# A helical minibinder against a Flavobacteriaceae polyketide cyclase family protein

The surface our binder covers is mostly helical: a stretch of exposed leucines, methionines and a phenylalanine, bordered by lysines and asparagines. It belongs to a Flavobacteriaceae protein of the polyketide cyclase / dehydrase and lipid transport family, possibly a single domain of it.

Here is the target: MTKLKAPLQLDQKIIINASVEEVWEVFNDQSLLTKWTQDVQNSKFDEKMASPGQLRRNECIVNGKKGTIETRCVDMKGKDRAEFIVERDSFGMTKMLVDMSFASELRKVSDEKTEFSMLSHYTPKNLLLKLMNPFIQKKMGKEVEIMLNGLKNYIEKGETNKLNPMNN

And here is our starting binder, 85 residues in four helices: MSFLDLFEFLVEGMSAAQLRDLKASLKLFVSFVKEDDGDGDDTEAFLAFLNGDDDDDDDFFDIEAFEREMTRIIDRALEAAEDED

Predicted structure:
Amino acid sequence: MTKLKAPLQLDQKIIINASVEEVWEVFNDQSLLTKWTQDVQNSKFDEKMASPGQLRRNECIVNGKKGTIETRCVDMKGKDRAEFIVERDSFGMTKMLVDMSFASELRKVSDEKTEFSMLSHYTPKNLLLKLMNPFIQKKMGKEVEIMLNGLKNYIEKGETNKLNPMNN
Amino acid sequence: MSFLDLFEFLVEGMSAAQLRDLKASLKLFVSFVKEDDGDGDDTEAFLAFLNGDDDDDDDFFDIEAFEREMTRIIDRALEAAEDED
């Protein structure tokens, strides 16, 4: 049973040439977000490893603009799935998208190959944004793709993801 | 029927509160569109979607003109909604 209220909008997958354990440890280690993401400049959290109930406050620079995103882990099922709610942001996203949230899913492909999925959930706030949803999906999809490639490159090659996100 | 004609039909009869919410959301959406201006692909996809057409050569789309026309439609609907009160 998922704790995420909004419908699934995007399901994006990438293959990472590492074990499920390795991918899980990097993704859920909140101290590593600044290393593998392009946009997160600082992350404040109570515990290194994400767990249900924890709030994470990220300071971000997106297209030269500074802002914040606050995300709460709301569920975690072994090393298979984690669920997060975006509670607040300064970029206007939570004002346009109700119950903005996401899940990560890991599937073992082989001992050294993992399928990592990012599942994006939200409900457009009103008629206008529902009509614009295909554009919102496309733009959000590009940002998620950059994030996924950053994770892959960090795990496989040890590369930090700065202002040059396309390192594959 | 053009996208603008459809939008005008859909907002007909909405309350003033709903229309003000649409207007606020339009401003946020236009700001969101303008922030992603380093690559022309998003603009082409937006134009294709709005026109119901897969024509990538439409280079005279103007997001500011779009905002003006959408705002005009919303404001006309607001005027009608407030006059009935």

Every structure and outcome you will meet is a model's prediction, and none comes from an experiment. A script picks the mutations, and each variant is built on, and compared with, the best design so far, which we call the incumbent.

## The hydrophobic face and its polar border

We begin in the binder's second helix with p.Leu26Tyr. The leucine rests against the target's Leu128. This variant comes out far behind in the prediction. The model cannot place it reliably, so we have no new contacts to inspect, but a bulky ring with a hydroxyl may fit poorly where two leucines met.

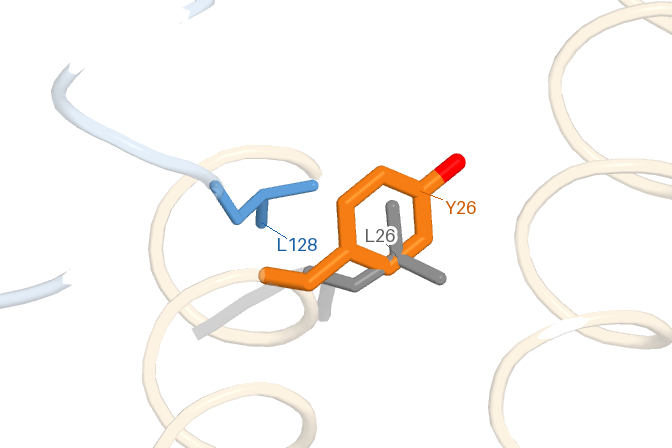
Here p.Leu26Tyr is overlaid on the earlier pose beside Leu128, with the old side chain gray, the new one orange and target residues blue. Throughout, dashed lines are the polar contacts of just the one model drawn; the text goes by what most predictions agree on, which may be fewer bonds.

In the third helix, p.Phe49Ala takes away a ring that lies against the target's Pro134. That is predicted to be severely damaging, and the docking becomes uncertain. Aromatic rings stack well on proline, and a methyl group presumably cannot cover the same surface.

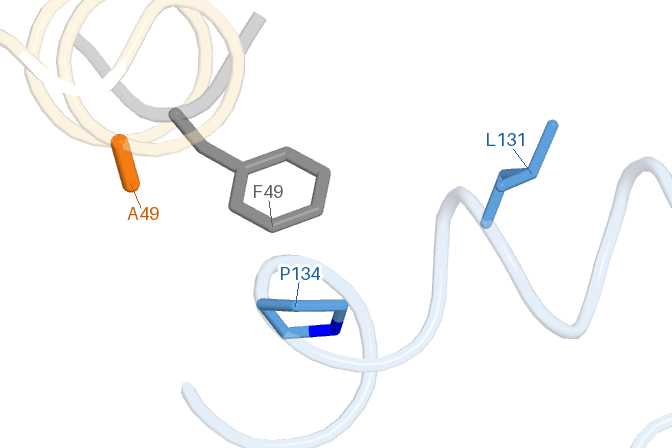
The site of p.Phe49Ala, with the target's Leu131 and Pro134.

Now consider p.Phe29Tyr, which adds just a hydroxyl to a ring nestled among the target's Leu129, Met132 and Phe135. By the model, this variant is much less likely to bind, and no dependable pose emerges. The probable cost is burying a polar group among neighbors that offer it little hydrogen bonding.

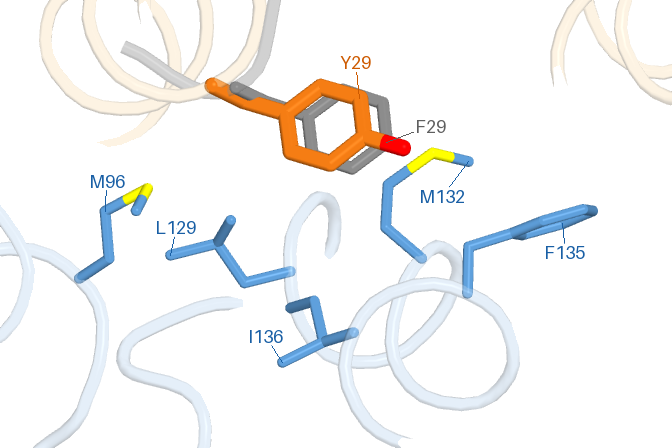
A view of p.Phe29Tyr among the target's Met96, Leu129, Met132, Phe135 and Ile136.

One helical turn away is p.Ser25Val. The serine hydrogen-bonds to the target's Asn126 and touches Leu129. The mutation is predicted to weaken binding greatly, leaving the arrangement unresolved. Valine cannot make that side-chain hydrogen bond, and its branch may crowd a tight spot.

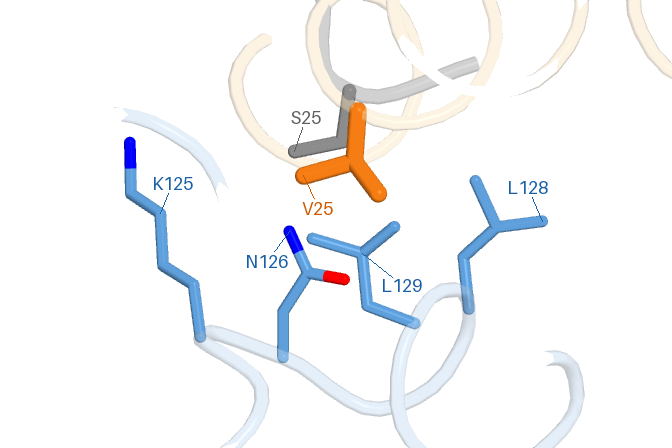
An overlay of p.Ser25Val on the earlier pose, near the target's Lys125, Asn126, Leu128 and Leu129.

With p.Leu22Gln + p.Ser25Gln, we change the same serine along with a leucine that contacts the target's Asn126 and Leu128. The pair falls far behind in the prediction, again without a trustworthy pose. Glutamine could be too polar at 22, too long at 25, or both; we cannot separate the effects.

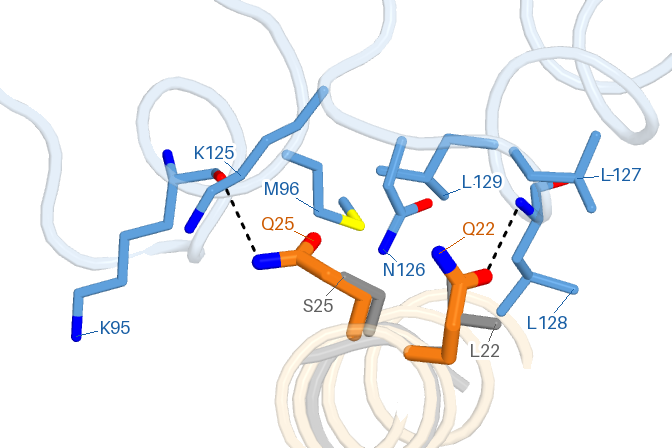
The pair p.Leu22Gln + p.Ser25Gln, with target residues including Asn126, Leu128 and Leu129.

Next, p.Leu22Ile swaps that leucine, still against the target's Asn126 and Leu128, for its isomer. This is predicted to be strongly advantageous, and it becomes the incumbent. Isoleucine keeps the same partners, while elsewhere the binder's Phe7 reaches the target's Leu131 and its Phe66 reaches Met132. Perhaps branching nearer the backbone seats the helices better while keeping the site hydrophobic.

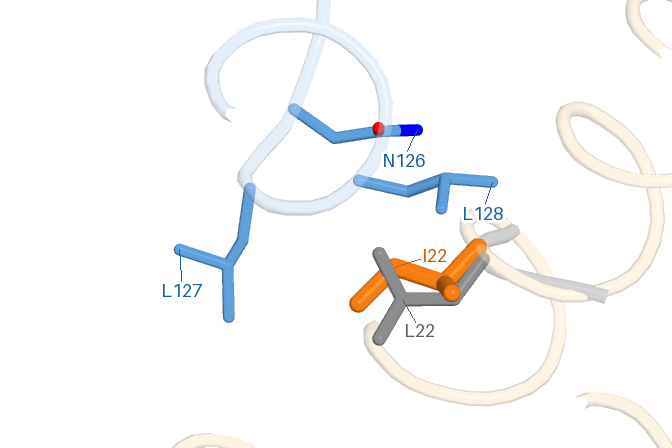
A close-up of p.Leu22Ile beside the target's Asn126, Leu127 and Leu128.

On that background comes p.Leu6Arg + p.Phe46Leu. The binder's Leu6 has no lasting contact with the target, whereas Phe46 lies against the target's Met132 and Phe135. The pair comes out ahead in the prediction, so we carry both forward.

Arg6 also stays off the target, and Leu46 retains only Phe135. The binder's Asp42 now leans on the target's Lys139, while the Phe7 and Phe66 contacts disappear. A smaller residue at 46 might let the third helix settle differently, but neither mutation is tested alone, so neither gets the credit.

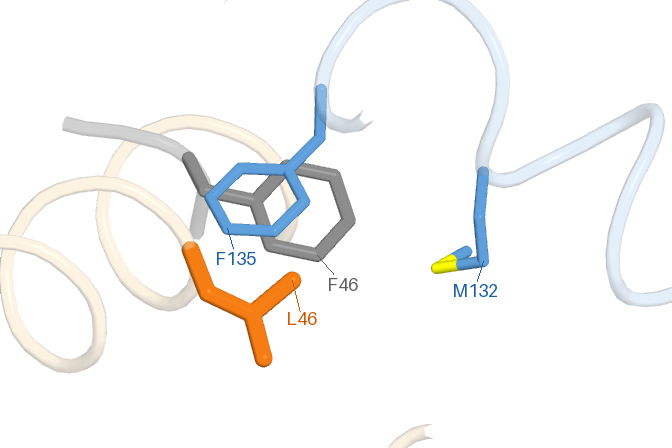
The site of p.Phe46Leu near the target's Met132 and Phe135, with the old binder superposed on the new pose.

Back in the second helix, we have p.Asp21Tyr + p.Leu26Met. The aspartate forms a salt bridge with the target's Lys125 and a hydrogen bond with Asn126; the leucine meets Leu128. Together, the mutations are predicted to weaken binding sharply, and the model finds no convincing placement. Losing the charge pair is a plausible cause, although position 26 may also need leucine's particular shape.

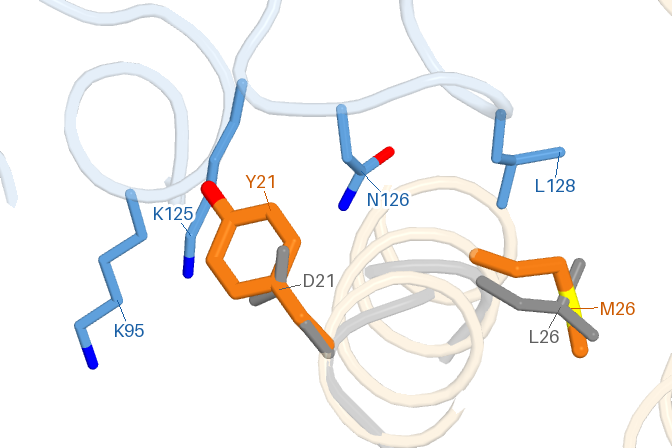
The pair p.Asp21Tyr + p.Leu26Met laid over the earlier pose, with the target's Lys95, Lys125, Asn126 and Leu128.

## The rim, the loop and the outer helix

In the fourth helix, p.Glu69Ser replaces a glutamate with no persistent partner on the target. The prediction is essentially unchanged, and the incumbent stays. Serine finds no partner either, which suggests that this charge matters little to the interface.

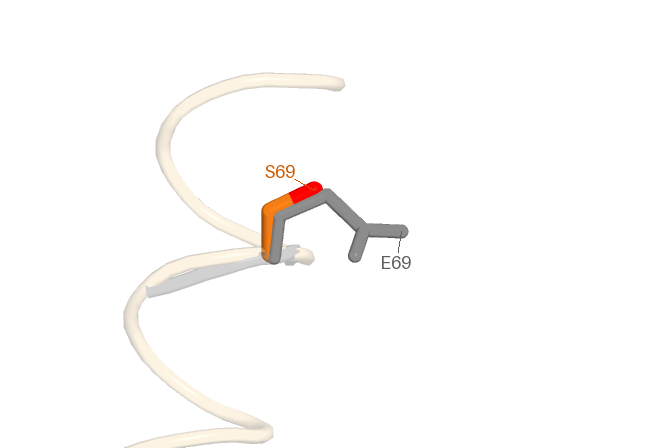
The site of p.Glu69Ser, with no target residue near enough to draw.

What about p.Leu28Met, where the leucine lies along the target's Lys95 and Met96? It is predicted to be tolerated, without displacing the incumbent. Methionine keeps both neighbors, though the binder's Phe29 loses a contact it has by now with the target's Ile136. Either nonpolar chain seems able to cover this edge.

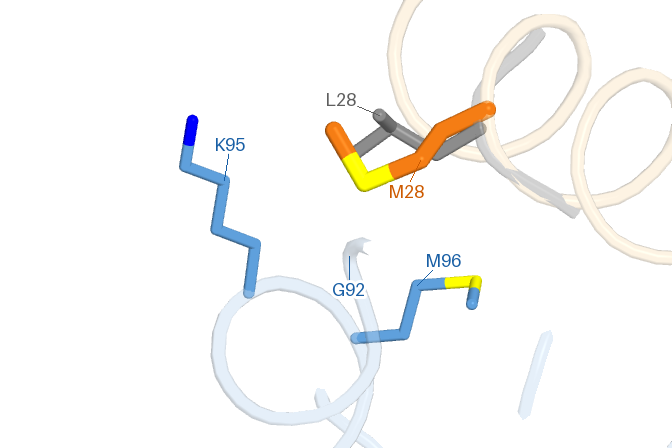
A view of p.Leu28Met with the target's Gly92, Lys95 and Met96.

We reach the loop after the second helix with p.Glu35Ala. The glutamate lies against the target's Lys65 and forms a salt bridge with it. By the model, this variant is more likely to bind, and it takes over as incumbent. The salt bridge is gone, but the backbones of the binder's Ala35 and Val33 now hydrogen-bond to the target's Lys139. Exposed salt bridges are often worth little, and releasing this one may let the loop adopt a more useful position.

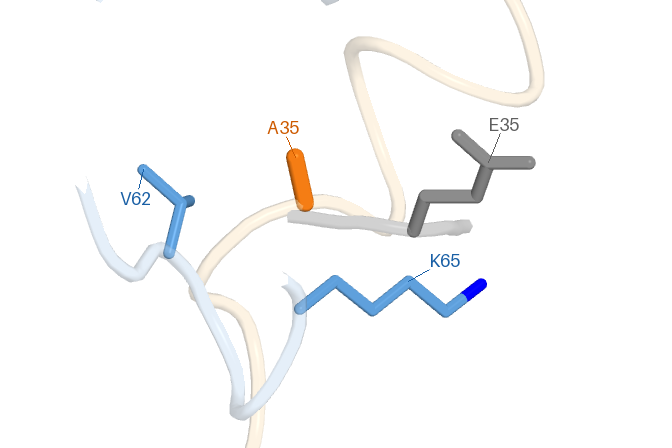
The loop mutation p.Glu35Ala, with the target's Val62 and Lys65.

Next door, p.Asp36Gly removes an aspartate that sits close to a like charge, the target's Asp39. The variant comes out level in the prediction and is not kept. Glycine only grazes the target's Val62 and Asn63. Any relief from repulsion may be small, or offset by a floppier loop.

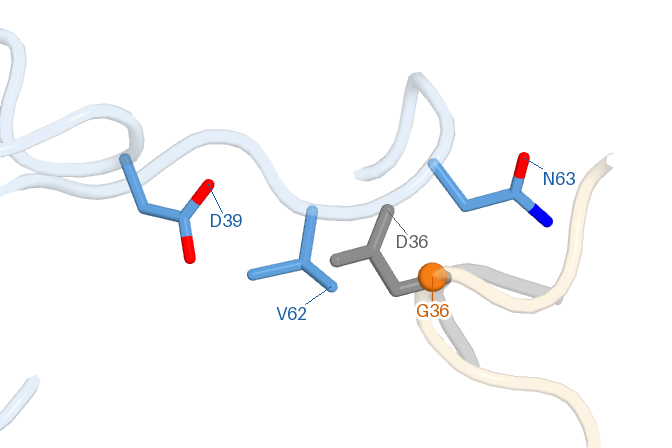
A close-up of p.Asp36Gly near the target's Asp39, Val62 and Asn63.

Near the binder's C terminus, p.Glu84Ala changes a residue that makes no regular contact with the target. The predicted effect is neutral, so we keep the incumbent. Alanine makes none either, consistent with a position outside the interface.

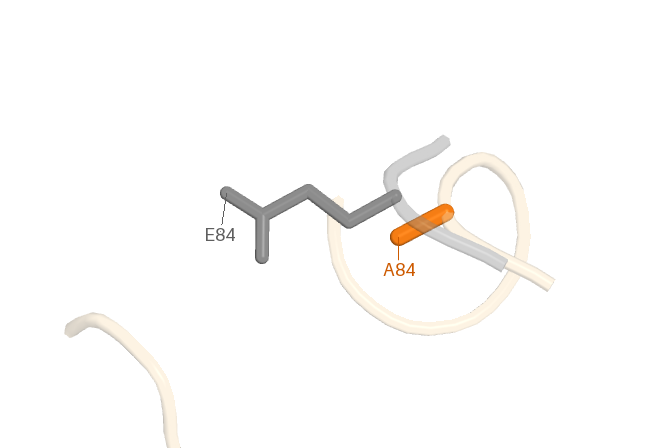
The site of p.Glu84Ala, too far from the target for any of its residues to appear.

## The first helix and the hydrophobic face

Now take p.Leu10Ile + p.Asp83Ala. Leu10 touches the target's Leu131, while Asp83 has no stable partner there. The combination is predicted to be tolerated, with no gain to carry forward. Ile10 touches both Leu127 and Leu131 on the target, and Ala83 remains uninvolved. Apparently the added contact makes little difference.

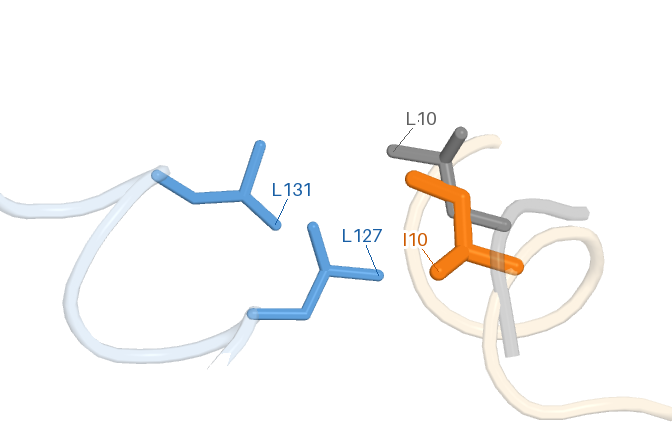
The p.Leu10Ile mutation of this pair, beside the target's Leu127 and Leu131.

On its own, p.Leu10Ile again replaces the incumbent's leucine against the target's Leu131. The prediction is a near tie, and the incumbent holds. This time isoleucine touches only Leu127, so this part of the surface seems to accept either isomer and some shuffling of partners.

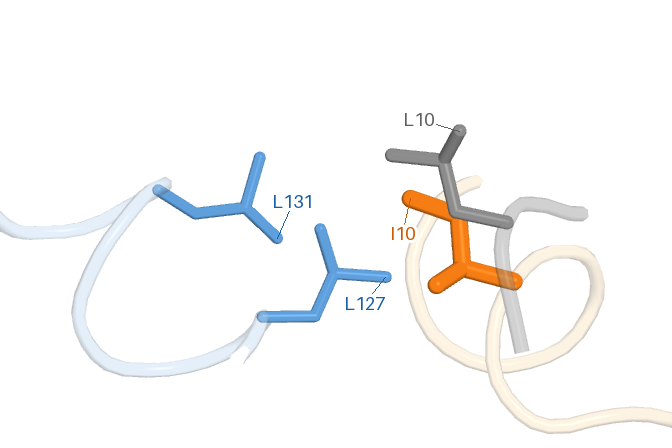
The single mutation p.Leu10Ile, with the target's Leu127 and Leu131.

In p.Leu10Ile + p.Phe29Tyr, that leucine changes along with the ring now surrounded by the target's Leu129, Met132, Phe135 and Ile136. This variant is predicted to be heavily damaging and is set aside.

Ile10 again meets Leu127. Tyr29 keeps Met132 and Phe135 but trades Leu129 and Ile136 for Met96. The binder's Phe32 loses the target's Ile136, and Val33 loses both Phe135 and its hydrogen bond to Lys139. New contacts from the binder's Phe7, Asp36 and Phe49 evidently do not compensate. Since isoleucine alone is neutral and tyrosine alone fares badly, the hydroxyl is the likely culprit.

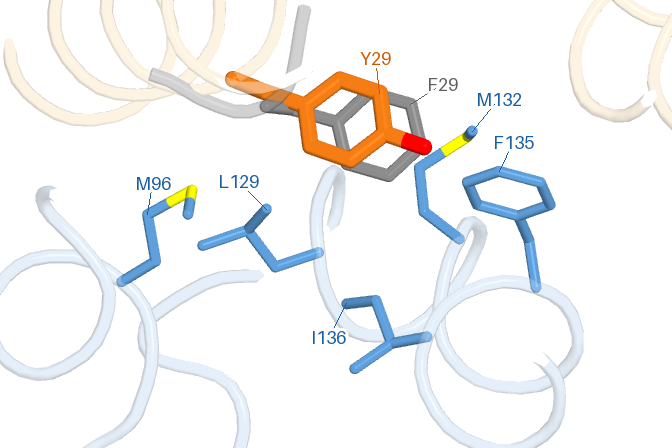
The p.Phe29Tyr mutation of this pair, among the target's Met96, Leu129, Met132, Phe135 and Ile136.

## The whole interface

Our best design is the incumbent carrying p.Leu6Arg + p.Leu22Ile + p.Glu35Ala + p.Phe46Leu. It comes out far ahead of the starting binder in the prediction, and the model is confident of its interface.

Its sequence is: MSFLDRFEFLVEGMSAAQLRDIKASLKLFVSFVKADDGDGDDTEALLAFLNGDDDDDDDFFDIEAFEREMTRIIDRALEAAEDED

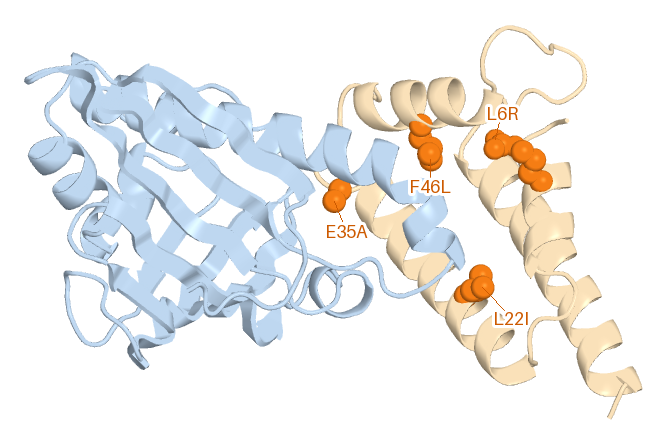
The whole final complex, with the target pale blue, the binder pale orange and the side chains that differ from the start as orange spheres.

So what does this target want? The predictions favor a nonpolar center built on the binder's second helix: isoleucine at 22 and leucine at 26 against the target's Leu128, and phenylalanine at 29 beside Met132 and Phe135. Phe32 also makes broad contact, though no variant tests it. From the third helix, they favor a ring at 49 over the target's Pro134, while leucine suffices at 46, at least alongside Arg6.

Around that center, the predictions favor a small hydrogen-bonding serine at 25 and, less certainly, aspartate at 21, facing the target's Asn126 and Lys125. Alanine at 35 suits a loop whose backbone engages the target's Lys139. Positions 10 and 28 accept the similar hydrophobic residues tried, and 36, 69, 83 and 84 can give up their charges. What the model advises against is tyrosine at 26 or 29, a bulkier residue at 25, and stripping the ring from 49.